Client: The target is small ribosomal subunit protein bS20 from an Opitutae bacterium.

Target sequence: MANSKSALKNARKTRARTLRNRHVKSRLKTLERQFQTCLEGKDEEAARKASAIFISALDRAAKSSIIHENKAARKKSACAKKLAAGAKTPSKSSQDKAPEETPEVTEES

Starting minibinder: SPSLWDEIDEVREELIEVILDAEDAGLVEMARRLRASFSRFERVVFDGSAAEIREFMRELRRYLRESRRELRSQ

Predicted structure:
């Protein structure tokens, strides 16, 4: 029987926290990559969903001091800017004149 | 249905617990192999596709089951 059961429990908690912190950083990089992939080839809906998950994870990691608050703030701002740029493109169904610019090459043949 | 990230979190927490149990039991070789698996898991989660992550978790769950059995036999 260990005389310092509290010390052993605290040491175990510290080891668990160290391992867990490593996984949080790994998850953040995966979520960022997933967001960027959605931006490159998908519609606005997928990108918005991916950014919400990434932003939530950034906030959690900053609250736990796993990443610096300034880093979290910069990445959140970049996400918002990229989403806003995507919302201005005519990828939404509100555009009604986009195909009118296409030349009638196939008809001349 | 739980997301892939929920499954990853569940497996990670289980792996952490088995690592700590092996260390507390003085099973140095088992703990070393489990920590190596943890590092590989982190890389797969970081670099892998959803399919690659799920495949690794399947193998890892089997390994964790064997490790727990060995812990109980100590």
């Amino acid at each position: 029987m260990a005389n310092s059961k509290s010390a052993l429990k605290n040491a175990r908690k510290t080891r668990a926290r160290t391992l867990r912190n490593r996984h949080v950083k790994s998850r953040l990089k995966t979520l960022e990559r997933q967001f960027q992939t959605c931006l490159e080839g998908k519609d606005e809906e997928a990108a918005r969903k991916a950014s919400a998950i990434f932003i939530s994870a950034l906030d959690r990691a900053a609250k736990s001091s796993i990443i610096h608050e300034n880093k979290a703030a910069r990445k959140k701002s970049a996400c918002a800017k990229k989403l806003a740029a995507g919302a201005k493109t005519p990828s939404k169904s509100s555009q009604d004149k986009a195909p009118e610019e296409t030349p009638e090459v196939t008809e001349e043949s | 249905s739980p997301s892939l990230w929920d499954e990853i979190d569940e497996v990670r927490e289980e792996l952490i617990e088995v690592i700590l149990d092996a260390e507390d039991a003085g099973l140095v070789e088992m703990a070393r192999r489990l920590r190596a698996s943890f590092s590989r898991f982190e890389r797969v989660v970081f670099d892998g596709s959803a399919a690659e992550i799920r495949e690794f978790m399947r193998e890892l769950r089997r390994y964790l089951r064997e490790s727990r059995r060995e812990l109980r036999s100590q």

Consultant: All structures and binding effects here are model predictions, so experiments might show something different.

Client: What does the first step, W5Y, I16L and V45L, do?

Consultant: Predicted affinity decreases sharply. In the parent, Ile16 on helix 1 rests against target Ala16 and Leu19, while binder Trp5 and Val45 make no lasting contact. The variant has no reliable pose. Leucine's different branching may fit that patch poorly, but no mutation is tested alone.

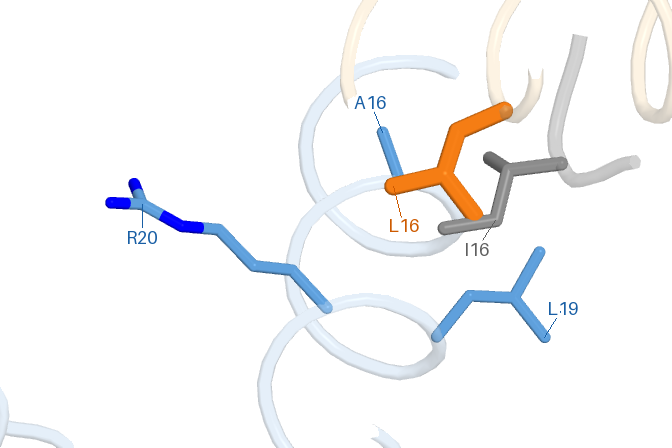
I16L beside target Ala16, Leu19 and Arg20, with the old side chain gray, the new orange and the target blue. Dashes in these pictures mark polar contacts in a single prediction; the text follows the consensus of the predictions, so the two can differ.

Client: What about L20I, E23V and E42H?

Consultant: This is predicted to bind much worse. Binder Leu20 lies against target Arg12, Arg15 and Ala16, and binder Glu23 pairs with that Arg15, which valine cannot do. Binder Glu42 only grazes the target. The replacements cannot be placed with confidence.

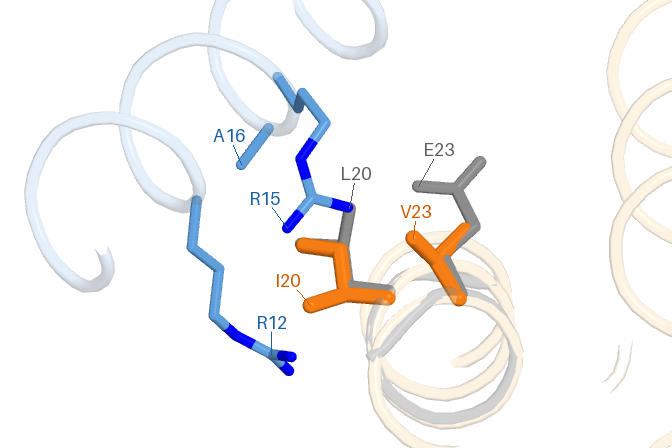
L20I and E23V overlaid on the parent's pose, near target Arg12, Arg15 and Ala16.

Client: And E13F, E17D and D24Q, all on helix 1?

Consultant: Predicted affinity falls steeply. Binder Glu13 forms a salt bridge with target Arg20, Glu17 with target Arg12, and Asp24 with target Arg12 and Arg15. Removing two charges and shortening the third acid may explain why no convincing complex emerges.

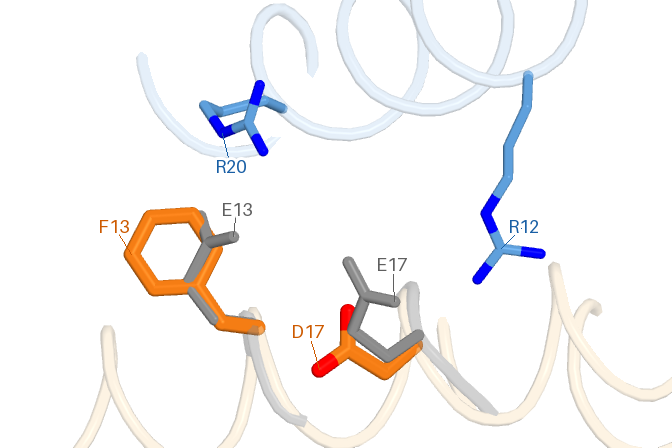
E13F and E17D overlaid on the parent's pose, near target Arg12 and Arg20.

Client: How do R12P, F38L and E42R fare?

Consultant: The variant is predicted to bind far worse, and its placement is uncertain. In the parent, Arg12 hydrogen-bonds to target His23, and Phe38 leans on target Leu19 and Arg22. Proline removes that bonding side chain and may distort helix 1, obscuring the other mutations' effects.

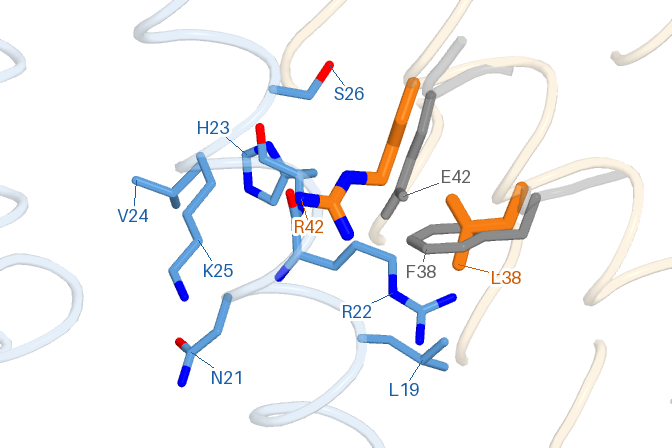
E42R and F38L overlaid on the parent's pose, near target Leu19, Arg22, His23 and Ser26.

Client: What about E42R, F46A and S67Q?

Consultant: Predicted affinity increases greatly, making this the parent. On helix 2, Glu42 only brushed target His23 and Ser26, whereas Arg42 lies against target Arg22 and His23 despite the like charge. Binder Phe46 rested on target Lys29; Ala46 just reaches target Thr30. Position 67, on helix 3, stays out of contact.

The binder shifts, losing hydrogen bonds from its Arg12 and Leu20, but its Asp6 and Asp9 gain salt bridges with target Arg60. That repositioning may be the real benefit.

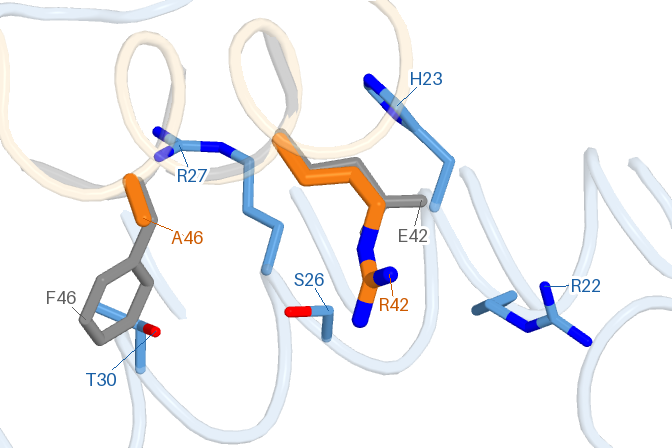
E42R and F46A near target Arg22, His23 and Thr30, with the old binder overlaid on the new pose.

Client: What follows from L4M, D6Q and L20S?

Consultant: A large decrease in predicted affinity, with no dependable pose. Glutamine lacks the charge binder Asp6 offers target Arg60, and serine is probably too small and polar to replace Leu20 against target Arg12, Arg15 and Ala16. Binder Leu4 has no stable contact to lose.

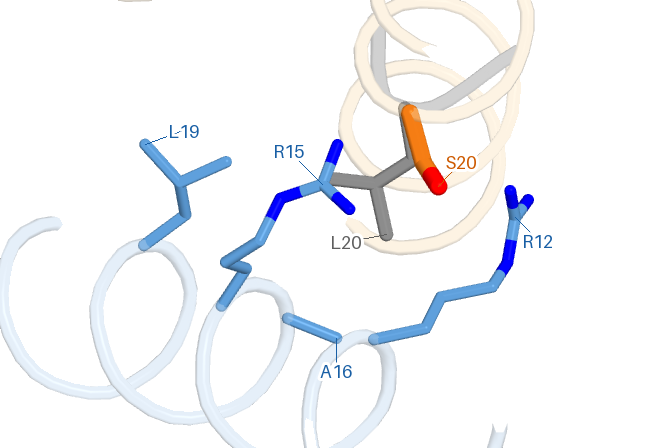
L20S overlaid on the parent's pose, near target Arg12, Arg15 and Ala16.

Client: And R42E, A46F and S73A?

Consultant: This is predicted to bind much worse. Binder Glu42 keeps target His23 but leaves Arg22, the restored Phe46 finds no steady partner, and both bridges to target Arg60 vanish. Since binder position 73 stays out of contact, the reversal suggests that positions 42 and 46, singly or together, underlie the earlier gain.

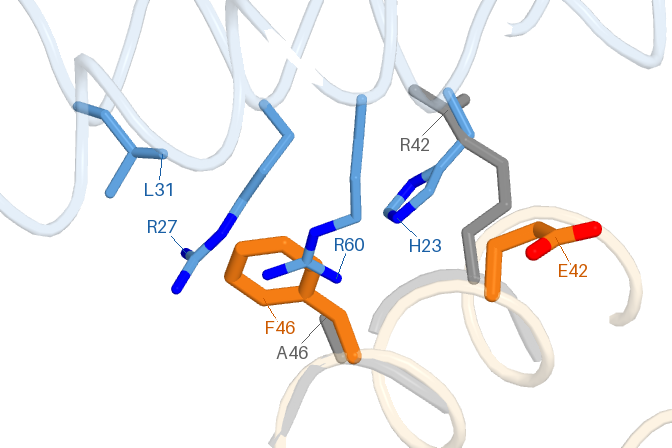
R42E and A46F with target His23, Arg27, Leu31 and Arg60, the old binder overlaid on the new pose.

Client: How about R12F, E13D and A46P?

Consultant: Predicted affinity drops heavily, and no trustworthy pose remains. The parent's Arg12 lies along target Arg20 and His23, while its Glu13 pairs with that Arg20. Phenylalanine may suit this polar patch poorly, aspartate may fall short, and proline could disturb helix 2.

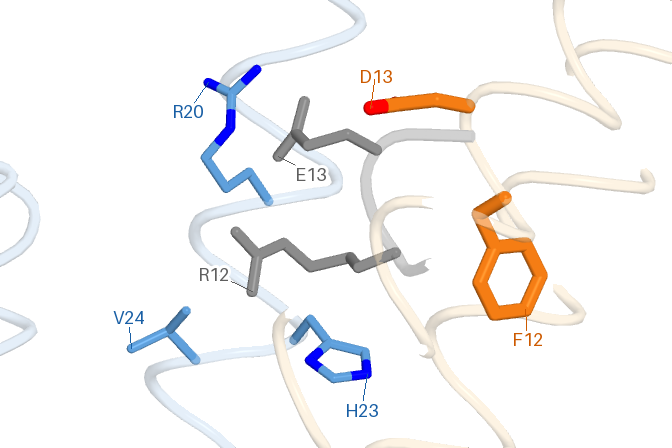
R12F and E13D overlaid on the parent's pose, near target Arg20, His23 and Val24.

Client: What do S3Y, E17W and R42S do?

Consultant: They decrease predicted affinity greatly, leaving the pose unresolved. Tryptophan cannot replace binder Glu17's salt bridge to target Arg12, and serine lacks Arg42's reach toward target Arg22 and His23. Binder Ser3 sits in a loop without a regular partner.

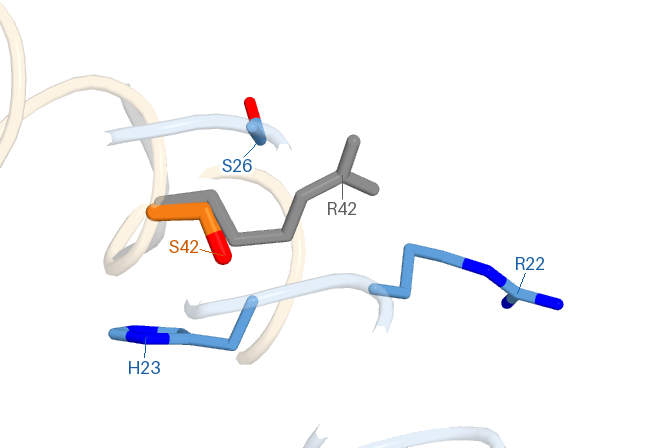
R42S overlaid on the parent's pose, near target Arg22, His23 and Ser26.

Client: And the step with W5T, E13Q and I16W?

Consultant: It is predicted to bind far worse. In this parent, Trp5 contacts target Arg27, Glu13 bridges to target Arg20, and Ile16 nestles among target Ala16, Leu19 and Arg20. Lost packing, lost charge and crowding are all plausible, though there is no reliable pose to check.

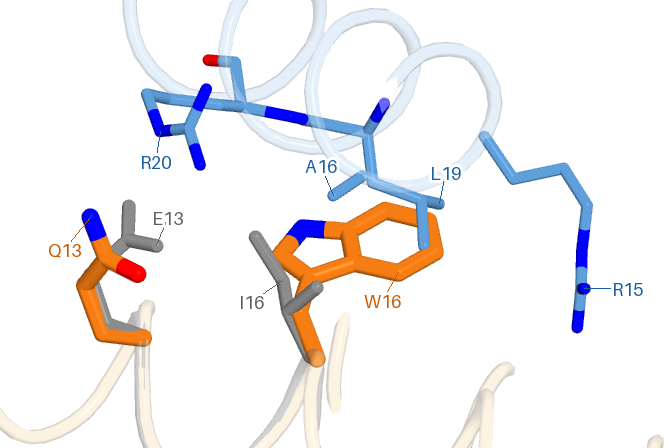
I16W and E13Q overlaid on the parent's pose, near target Ala16, Leu19 and Arg20.

Client: What about F38Y, R42E and A46E on helix 2?

Consultant: Predicted affinity decreases sharply. Binder residue 38 keeps target Leu19 but trades His23 for Arg20. Binder Glu42 retains only target His23, and Glu46 skims target Arg27. The pose moves and both bridges to target Arg60 disappear, so extra acids do not automatically suit this basic surface.

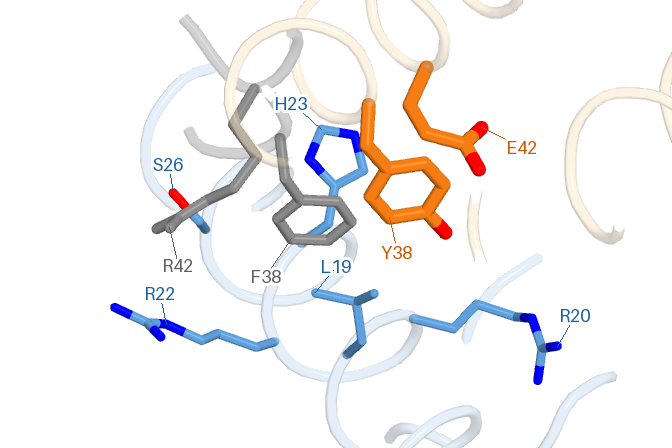
F38Y and R42E near target Leu19, Arg20, Arg22 and His23.

Client: How do I19A, F38L and A46G fare?

Consultant: The variant is predicted to bind worse. Binder Ala19 loses isoleucine's contact with target Leu19, while Leu38 still meets target Leu19 and His23. Binder Gly46 gains a backbone hydrogen bond to target Gln34, apparently too little to offset the reduced hydrophobic surface.

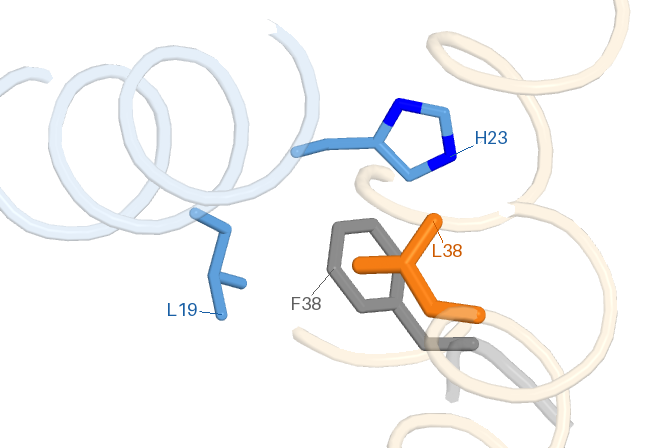
F38L beside target Leu19 and His23.

Client: And D9N, F38H and F41Y?

Consultant: Predicted affinity decreases. Binder His38 adds hydrogen bonds to target His23 and the Leu19 backbone, and Tyr41 keeps phenylalanine's contact with that His23. However, the pose shifts, neither binder Asn9 nor Asp6 bridges to target Arg60, and Trp5 leaves target Arg27. Those losses probably outweigh the new bonds.

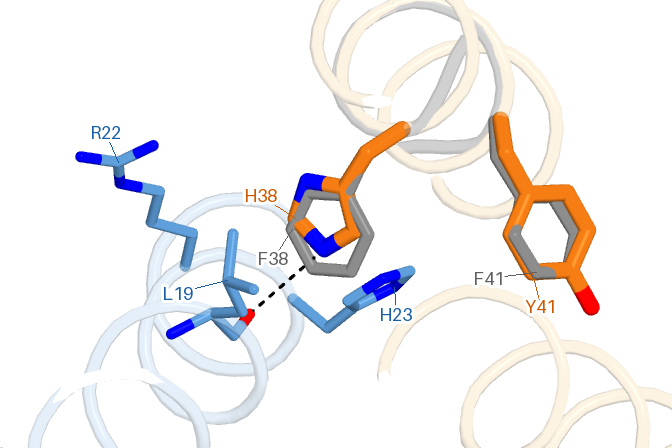
F38H and F41Y near target Leu19, Arg22 and His23, with the old binder overlaid on the new pose.

Client: What do I19V, D47E and I53T do?

Consultant: This design is predicted to bind better and becomes the parent. Binder Val19 preserves the contact with target Leu19, Glu47 grazes target Gln34, and position 53 on helix 3 stays out of contact.

As the pose adjusts, binder Trp5 reaches target Ser56, although Phe41 leaves target His23. Binder Arg42 moves away from target Arg22, hydrogen-bonds to His23 and meets Ser26. Reduced repulsion may help, but the contacts don't reveal which mutation is responsible.

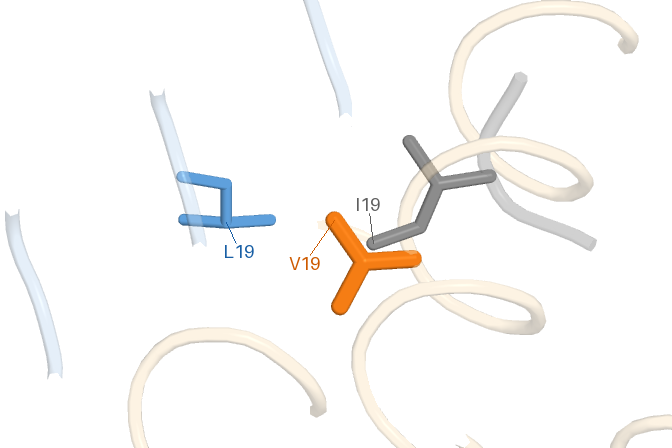
I19V beside target Leu19.

Client: How about D9S, E23D and F41L?

Consultant: Predicted affinity falls a long way, with no credible pose. Serine removes binder Asp9's charge opposite target Arg60, and shortening Glu23 may strain its bridge to target Arg15. Binder Phe41 only brushes target Arg27, though it might support the binder's fold.

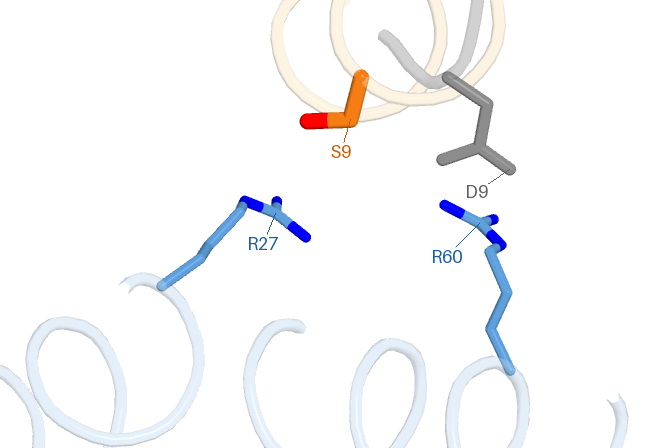
D9S near target Arg27 and Arg60.

Client: And E17D, L20M and A46S?

Consultant: This is predicted to bind much worse. Binder Asp17 hardly reaches target Arg12, losing glutamate's salt bridge and hydrogen bond, which suggests length matters. Binder Met20 keeps leucine's partners, while Ser46 exchanges packing on target Gln34 for backbone hydrogen bonds to Thr30 and Arg33. In the shifted pose, binder Trp5 loses target Ser56 and Arg60, and Arg42 its hydrogen bond to target His23.

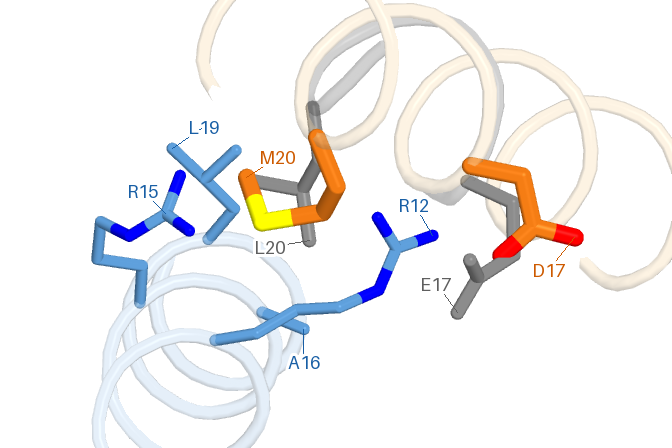
L20M and E17D near target Arg12, Arg15, Ala16 and Leu19.

Client: Which design is best overall?

Consultant: The one carrying E42R, F46A and S67Q together with I19V, D47E and I53T. It has a confidently modelled interface and is predicted to bind far better than the start.

Final sequence: SPSLWDEIDEVREELIEVVLDAEDAGLVEMARRLRASFSRFRRVVAEGSAAETREFMRELRRYLREQRRELRSQ

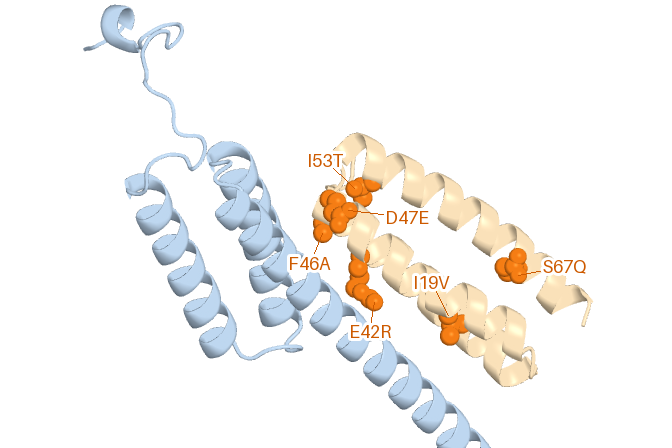
The whole final complex, with the target pale blue, the binder pale orange and side chains that differ from the start as orange spheres.

Client: So what does this target want from a binder?

Consultant: The predictions favor acids along helix 1 facing the target's arginines: Asp6 and Asp9 for target Arg60, Glu13 for target Arg20, and Glu17, Asp21, Glu23 and Asp24 for target Arg12 and Arg15. They also favor hydrophobic binder residues, with Ile16, Val19, Leu20 and Phe38 around target Ala16 and Leu19, and Trp5 against target Arg27, Ser56, Ala57 and Arg60. On helix 2, the preferred pairing is Arg42, beside target His23, with a small Ala46.

They disfavor combinations that shorten or neutralize the bridging acids, strip or overfill the hydrophobic patch, put proline in a helix, or restore binder Glu42. Because every step combines mutations, each single-position preference remains an inference.